The starting design is a 97-residue minibinder that lays two helices against the human protein Hikeshi (HIKESHI).

Target sequence: MFGCLVAGRLVQTAAQQVAEDKFVFDLPDYESINHVVVFMLGTIPFPEGMGGSVYFSYPDSNGMPVWQLLGFVTNGKPSAIFKISGLKSGEGSQHPFGAMNIVRTPSVAQIGISVELLDSMAQQTPVGNAAVSSVDSFTQFTQKMLDNFYNFASSFAVSQAQMTPSPSEMFIPANVVLKWYENFQRRLAQNPLFW

Starting binder sequence: SDREELIELAERAALKLEMALQRLAYGDKMMAKYYIEYAIRLLREIEELATTPEEEEIVEQAIEAAQEALQLLEQGKPDEVEEILQEAIELLEELIQ

This is the structural model for those sequences.
């Protein structure tokens, strides 16, 4: 599964699956977004020889979707940050999201992820300047924030055996997200580079 | 023209080798391999279009460099891969001029 993060917004982890190998995130008020982070959730890798092509879609002046290839996520690089601020009037790319991809509202864009063969992905060329350097401080902060959240939430996991007769399921107390958010904000305020 | 098509292919091949370098910087060996393999396919097309001895020699050297990069990548020698890919890119830039 995949996640999508925009600075100042809640992380999205519930992609709409529009095909067996295709996933979509909605981005409301996309004109205010400069960067988007796409990442793989958990430790389940792509199948051998496969990866994810990442697309950005926005409505053109006629309300029709324009799709642009941003770049790729792979087992070797499972997260990437993409600059989209310069793409909101750009040239479209070939894309696999077909006729089912009708623009729903003028202020909503989409991030599309298509699971494809790496050989096929290598032949595709992302739109210029969509990829941001993987070593910039924003990318590093985002990755450390995600690691911090996962480790914090996982430390509160409880077995279902203590709560129900199905012992193999794990649960997280509902307030763990709030605890994590408050702790992360406090640490960041004390040291913006603590990550 | 054959020269215009050759330049377009050379620009595309150079871009793919640069993308391979970027993937190597992330440690994404597998994606870098596929970029290099695609670049070699583009270089083979350039070889078919080359009409002067200079063009033929440059593309032959670029193919040899990219093939060596694949071997070095398989051997786990990323610094040497980076160096030989830069040589291939420089050859393609020369061809474009």
């Amino acid at each position: 599964m995949f996640g999508c993060l925009v600075a100042g917004r809640l992380v999205q982890t519930a992609a709409q699956q529009v095909a067996e190998d295709k996933f979509v995130f909605d981005l409301p008020d996309y004109e205010s977004i400069n960067h988007v982070v796409v990442f793989m959730l958990g430790t389940i890798p792509f199948p051998e020889g496969m990866g994810g092509s990442v697309y950005f879609s926005y409505p053109d002046s006629n309300g029709m979707p324009v799709w642009q290839l941003l770049g790729f996520v792979t087992n070797g690089k499972p997260s990437a940050i993409f600059k989209i601020s310069g793409l909101k009037s750009g040239e479209g790319s070939q894309h696999p999201f077909g006729a089912m991809n009708i623009v729903r509202t003028p202020s909503v864009a989409q991030i599309g992820i298509s699971v494809e063969l790496l050989d096929s992905m290598a032949q595709q060329t992302p739109v210029g300047n969509a990829a941001v350097s993987s070593v910039d401080s924003f990318t590093q902060f985002t990755q450390k924030m995600l690691d911090n959240f996962y480790n914090f939430a996982s430390s509160f996991a409880v077995s279902q055996a203590q709560m129900t007769p199905s012992p193999s399921e794990m649960f997280i107390p509902a307030n763990v997200v709030l605890k994590w958010y408050e702790n992360f904000q406090r640490r960041l305020a004390q040291n913006p580079l603590f990550w | 023209s054959d020269r215009e098509e050759l330049i377009e292919l050379a620009e595309r091949a150079a871009l793919k080798l640069e993308m391979a370098l970027q993937r190597l910087a992330y440690g994404d060996k597998m994606m870098a391999k596929y970029y290099i393999e695609y670049a070699i396919r583009l270089l083979r097309e350039i070889e078919e279009l080359a009409t002067t001895p200079e063009e033929e020699e440059i593309v032959e050297q670029a193919i040899e460099a990219a093939q060596e990069a694949l071997q070095l990548l398989e051997q786990g020698k990323p610094d040497e891969v980076e160096e030989i890919l830069q040589e291939a890119i420089e050859l393609l830039e020369e061809l474009i001029q």

Every structure here is predicted, and every binding outcome is inferred from those predictions rather than measured.

The binder's first helix mostly faces target loops. Its K16 hydrogen-bonds to target T125 and the backbone of A122 and Q124, and its R23 to target T74 and the backbone of F72. Binder M19 and Y26 rest against target P126 and K77, respectively, while D28, in the connecting loop, meets target T74 and G76. The second helix sets M30, M31, Y34, Y35 and Y38 along a helical stretch of the target from L118 to Q123, and its R41 forms a salt bridge with target D119.

Each candidate is made from, and compared with, the working design, meaning the best so far.

## Candidate 1: position 15

The edit is L to K at position 15, where the first-helix leucine only grazes target T125. Predicted binding is far weaker, and the edit is dropped. The binder can no longer be placed reliably on the target. So slight a contact does not explain the loss, though leucine may support the binder's own fold.

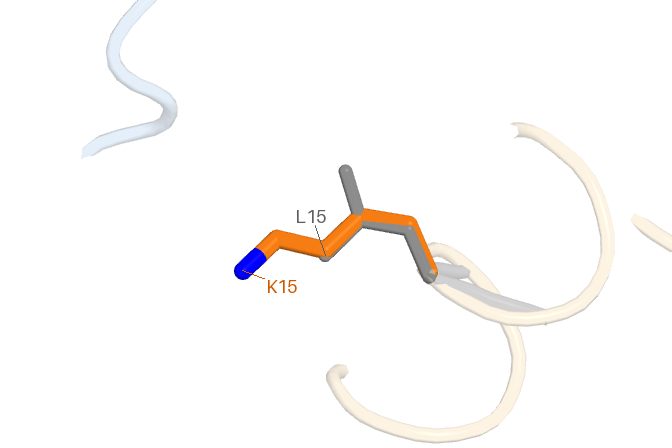
L to K at position 15, with the old binder overlaid on the new pose, the old side chain gray and the new orange; target residues, blue in close-ups, are too distant to appear. Here and below, any dashes link polar atoms that lie close in one sampled model; the text follows the consensus of the predictions, so the two can differ.

## Candidate 2: position 34

Binder Y34 lies against target L118 and D119. With Y to W at position 34, predicted binding is much weaker, so tyrosine stays. No trustworthy pose emerges, possibly because the larger indole ring fits poorly beside the target helix.

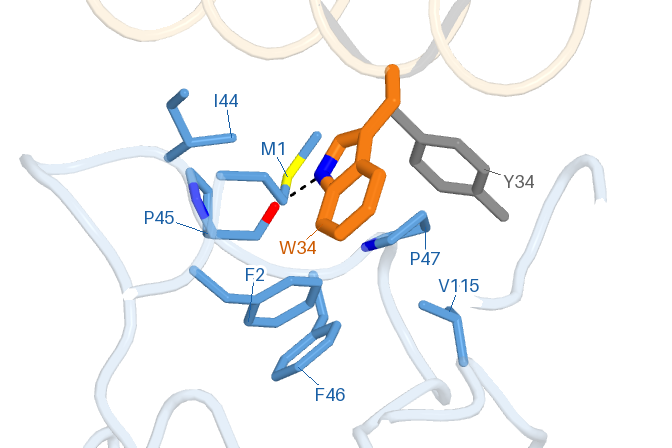
Y to W at position 34, with the old binder overlaid on the new pose and target residues including M1, F2 and F46.

## Candidate 3: position 15

L to E at position 15 puts an acid in place of the leucine that brushes target T125. The result is far weaker predicted binding, and leucine is retained. The binder's placement is uncertain. Since both charges fare badly here, loss of hydrophobic character is a likelier cause than the sign of the charge.

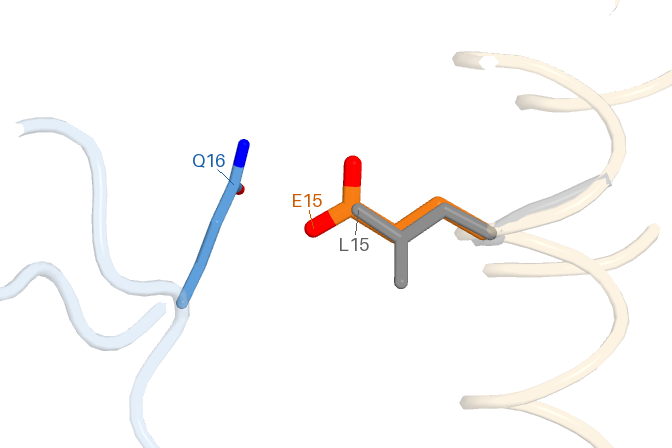
L to E at position 15, with the old binder overlaid on the new pose and target Q16 drawn.

## Candidate 4: position 35

The edit Y to D at position 35 replaces a ring that rests on target A122. Predicted binding weakens sharply, leaving the working design unchanged. The complex has no dependable arrangement. Aspartate is costly to remove from water and is probably a poor partner for alanine's methyl group.

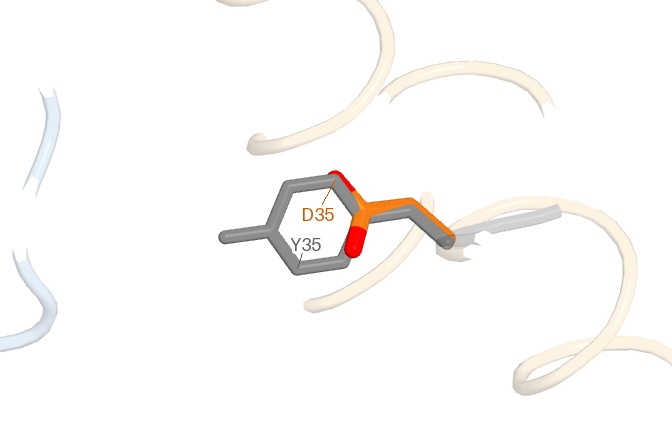
Y to D at position 35, with the old binder overlaid on the new pose and no target residue near enough to draw.

## Candidate 5: position 35

The edit Y to I at position 35 replaces the same ring against target A122. Predicted binding is stronger, and this candidate becomes the working design. Isoleucine keeps the A122 contact, while binder R23 loses its hydrogen bond to the backbone of target F72. The contacts alone do not explain the gain, but a compact hydrophobic side chain may suit alanine better than a bulky ring or a charge.

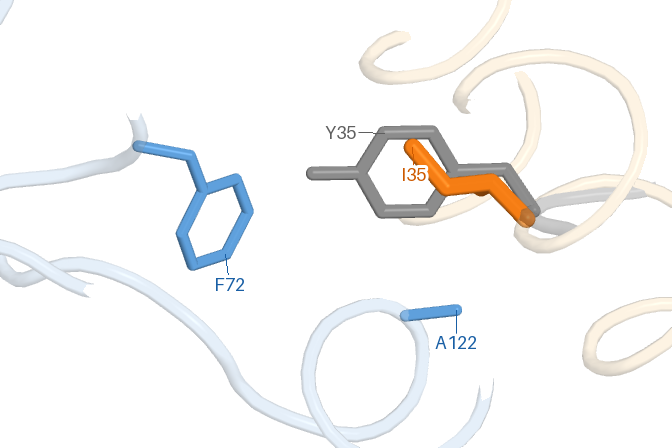
Y to I at position 35, with target F72 and A122.

## Candidate 6: position 28

In the binder's loop, D28 hydrogen-bonds to target T74 and sits against G76. Changing D to S at position 28 makes predicted binding far weaker, so aspartate remains. The resulting pose is unreliable. Serine can also form hydrogen bonds, but it may be too short to reach T74, or may hold the loop less well.

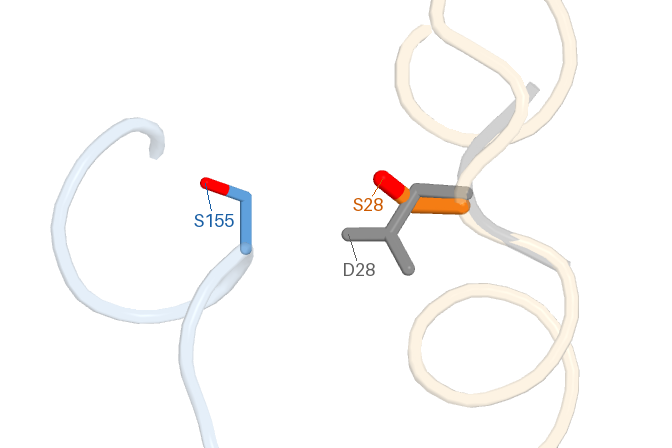
D to S at position 28, with the old binder overlaid on the new pose and target S155 drawn.

## Candidate 7: position 31

Binder M31 nestles among target F72, L118, M121 and A122, a hydrophobic pocket. After the edit M to W at position 31, predicted binding is much weaker, and the candidate is set aside. It finds no convincing position on the target. Tryptophan's fused rings may be more than the pocket can hold.

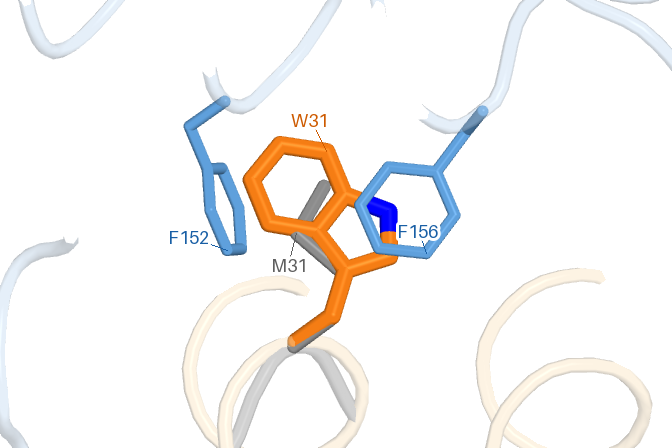
M to W at position 31, with the old binder overlaid on the new pose and target F152 and F156 drawn.

## Candidate 8: position 31

M to F at position 31 alters the same methionine among target F72, L118, M121 and A122. Stronger predicted binding follows, and F31 joins I35 in the working design. Phenylalanine keeps those neighbours and also reaches target T74. Its single ring probably fills the pocket more fully than methionine without the bulk of tryptophan.

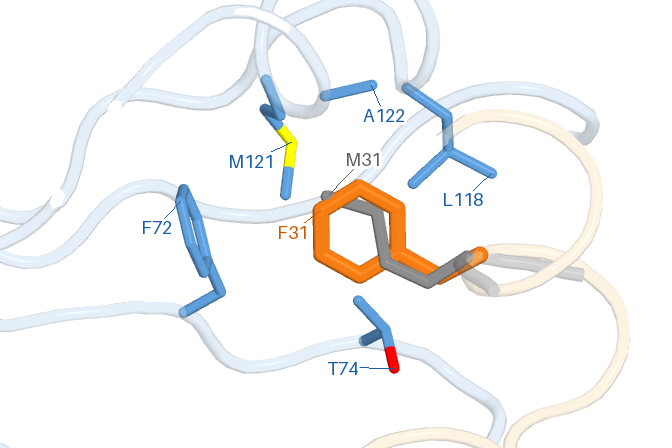
M to F at position 31, with target F72, T74, L118, M121 and A122.

## Candidate 9: positions 16 and 23

This candidate combines K to Y at position 16 with R to M at position 23. In the working design, K16 hydrogen-bonds to the backbone of target A122 and Q124, while R23 only skims target F72, T74 and K77. Predicted binding is far weaker, and neither edit is kept. The pose is too uncertain to interpret. Losing lysine's bonds to the backbone is a plausible cause, but neither edit is tested alone.

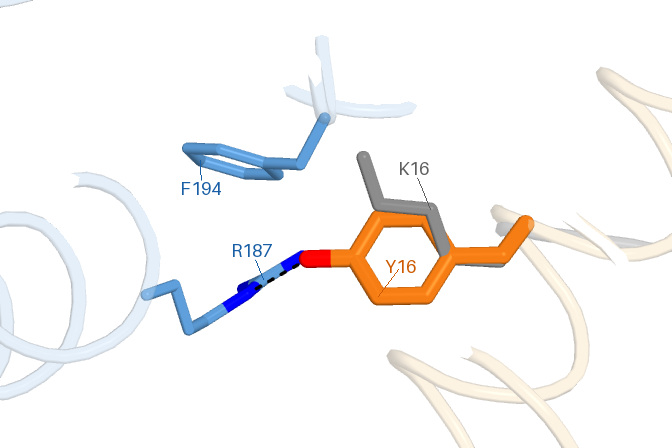
K to Y at position 16, with the old binder overlaid on the new pose and target R187 and F194 drawn.

## Candidate 10: positions 23 and 38

Here R to M at position 23 accompanies Y to A at position 38. The arginine lightly touches target F72, T74 and K77, and the tyrosine lies against target A122 and Q123. The pair gives much weaker predicted binding and is discarded.

Binder M23 meets target K77, and A38 keeps the tyrosine's partners. Binder K16 even gains a hydrogen bond to the backbone of target Q123, while binder M19 and M30 settle against target F72 and L118, respectively. These contacts do not explain the loss. Alanine may bury too little surface, though M23, shared with candidate 9, could also be responsible.

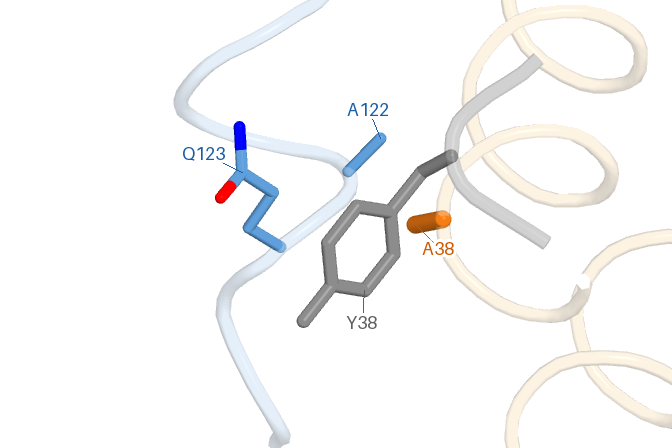
Y to A at position 38, with target A122 and Q123.

## Candidate 11: positions 23 and 30

The edits are R to W at position 23 and M to E at position 30. Both old residues make only glancing contact, R23 with target F72, T74 and K77, and M30 with target L118. Predicted binding is stronger, and both edits enter the working design.

Binder W23 now packs against F72, T74 and K77, and binder E30 against L118. Elsewhere, binder M19 gains contact with target F72, and binder Y38 loses target A122. The broad indole may cover this patch better than arginine, while glutamate may lay its methylene groups on the leucine and leave its charge in water. The gain cannot be assigned to either edit from this comparison.

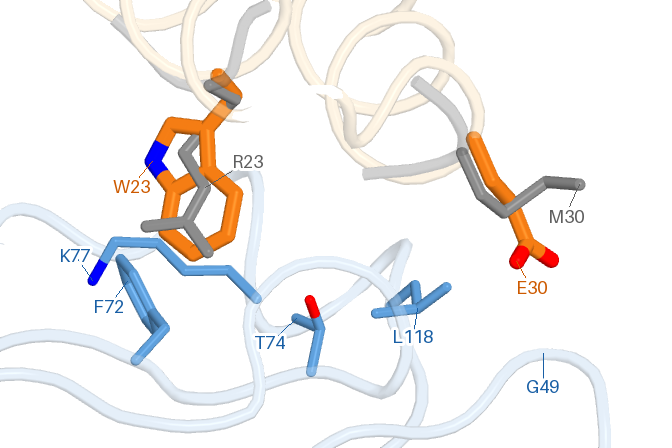
R to W at position 23 and M to E at position 30, with target G49, F72, T74, K77 and L118.

## Candidate 12: position 31

F to E at position 31 replaces the ring surrounded by target F72, T74, L118, M121 and A122. Predicted binding becomes far weaker, so phenylalanine stays. No reliable complex is predicted, probably because this largely nonpolar pocket offers little compensation for burying a charge.

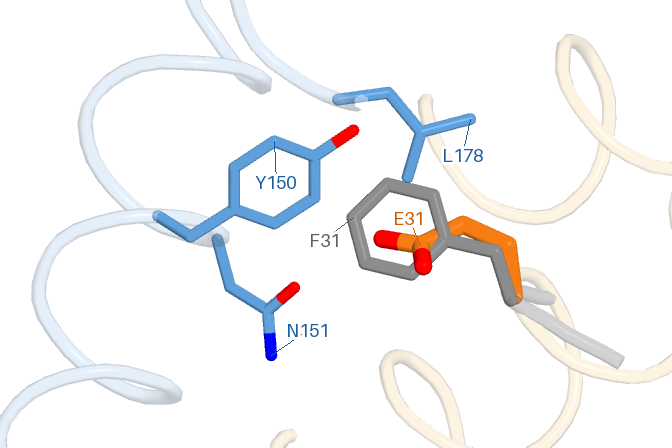
F to E at position 31, with the old binder overlaid on the new pose and target Y150, N151 and L178 drawn.

## Candidate 13: position 34

The edit is Y to Q at position 34, where tyrosine leans on target L118 and D119. Predicted binding is essentially unchanged, and the working design keeps tyrosine. Glutamine holds the same partners, and binder Y38 regains target A122. An aromatic ring thus seems unnecessary here, and tryptophan's result in candidate 2 may reflect a size limit.

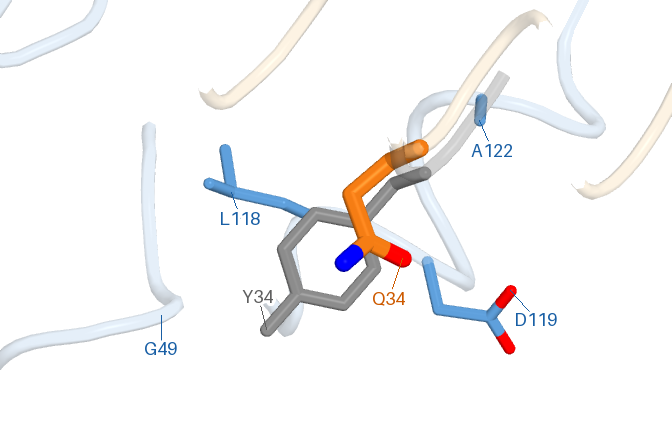
Y to Q at position 34, with target G49, L118, D119 and A122.

## Candidate 14: position 23

Binder W23 covers target F72, T74 and K77. With W to L at position 23, predicted binding is weaker, and tryptophan is retained. Leucine merely brushes K77. Binder M19 picks up target P126, and binder Y26 gains contact with target G76 and a hydrogen bond to Q143, but these apparently do not compensate. This single edit suggests that tryptophan's broad surface contributes in its own right.

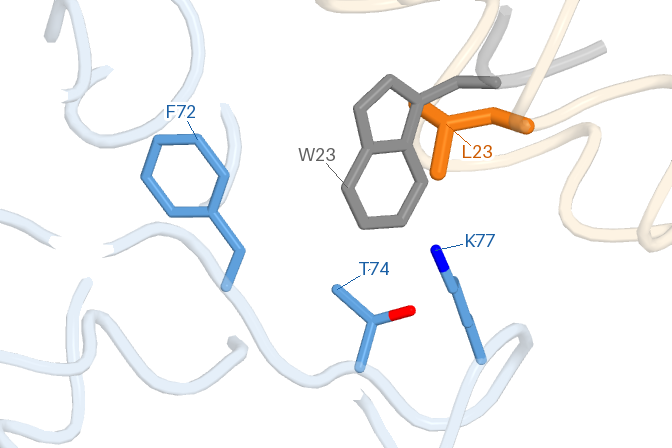
W to L at position 23, with target F72, T74 and K77.

## The resulting design

The best design overall is candidate 11, whose predicted binding is far stronger than that of the start and whose interface is modelled with confidence. It carries W23, E30, F31 and I35.

Final binder sequence: SDREELIELAERAALKLEMALQWLAYGDKEFAKYIIEYAIRLLREIEELATTPEEEEIVEQAIEAAQEALQLLEQGKPDEVEEILQEAIELLEELIQ

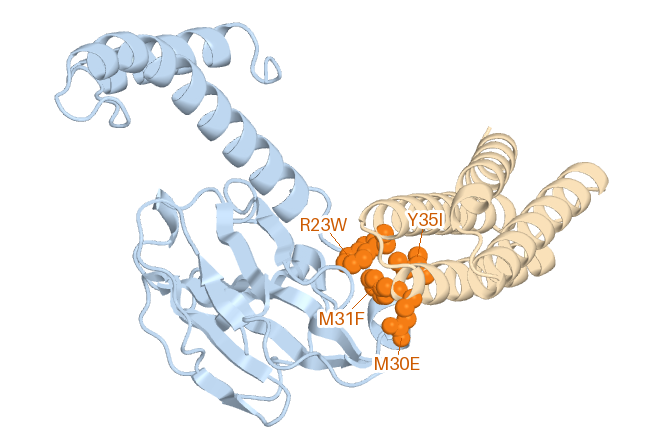
The final complex, with the target pale blue, the binder pale orange and the side chains that differ from the start as orange spheres.

Against Hikeshi, the predictions favor hydrophobic side chains sized to their sites. These are phenylalanine at binder position 31 for the pocket around target F72, L118 and M121, tryptophan at 23 across target F72, T74 and K77, and isoleucine at 35 against target A122.

Around them, the favored design keeps polar links from binder D28 to target T74, from binder K16 to the target backbone, and from binder R41 to target D119, although only D28 is tested alone. Position 34 accepts tyrosine or glutamine, while the separate contributions of binder E30 and Y38 remain unresolved.

The predictions disfavor either charge in place of binder L15, an acid at 31 or 35, tryptophan at 31 or 34, serine at 28, and shrinking W23 to leucine.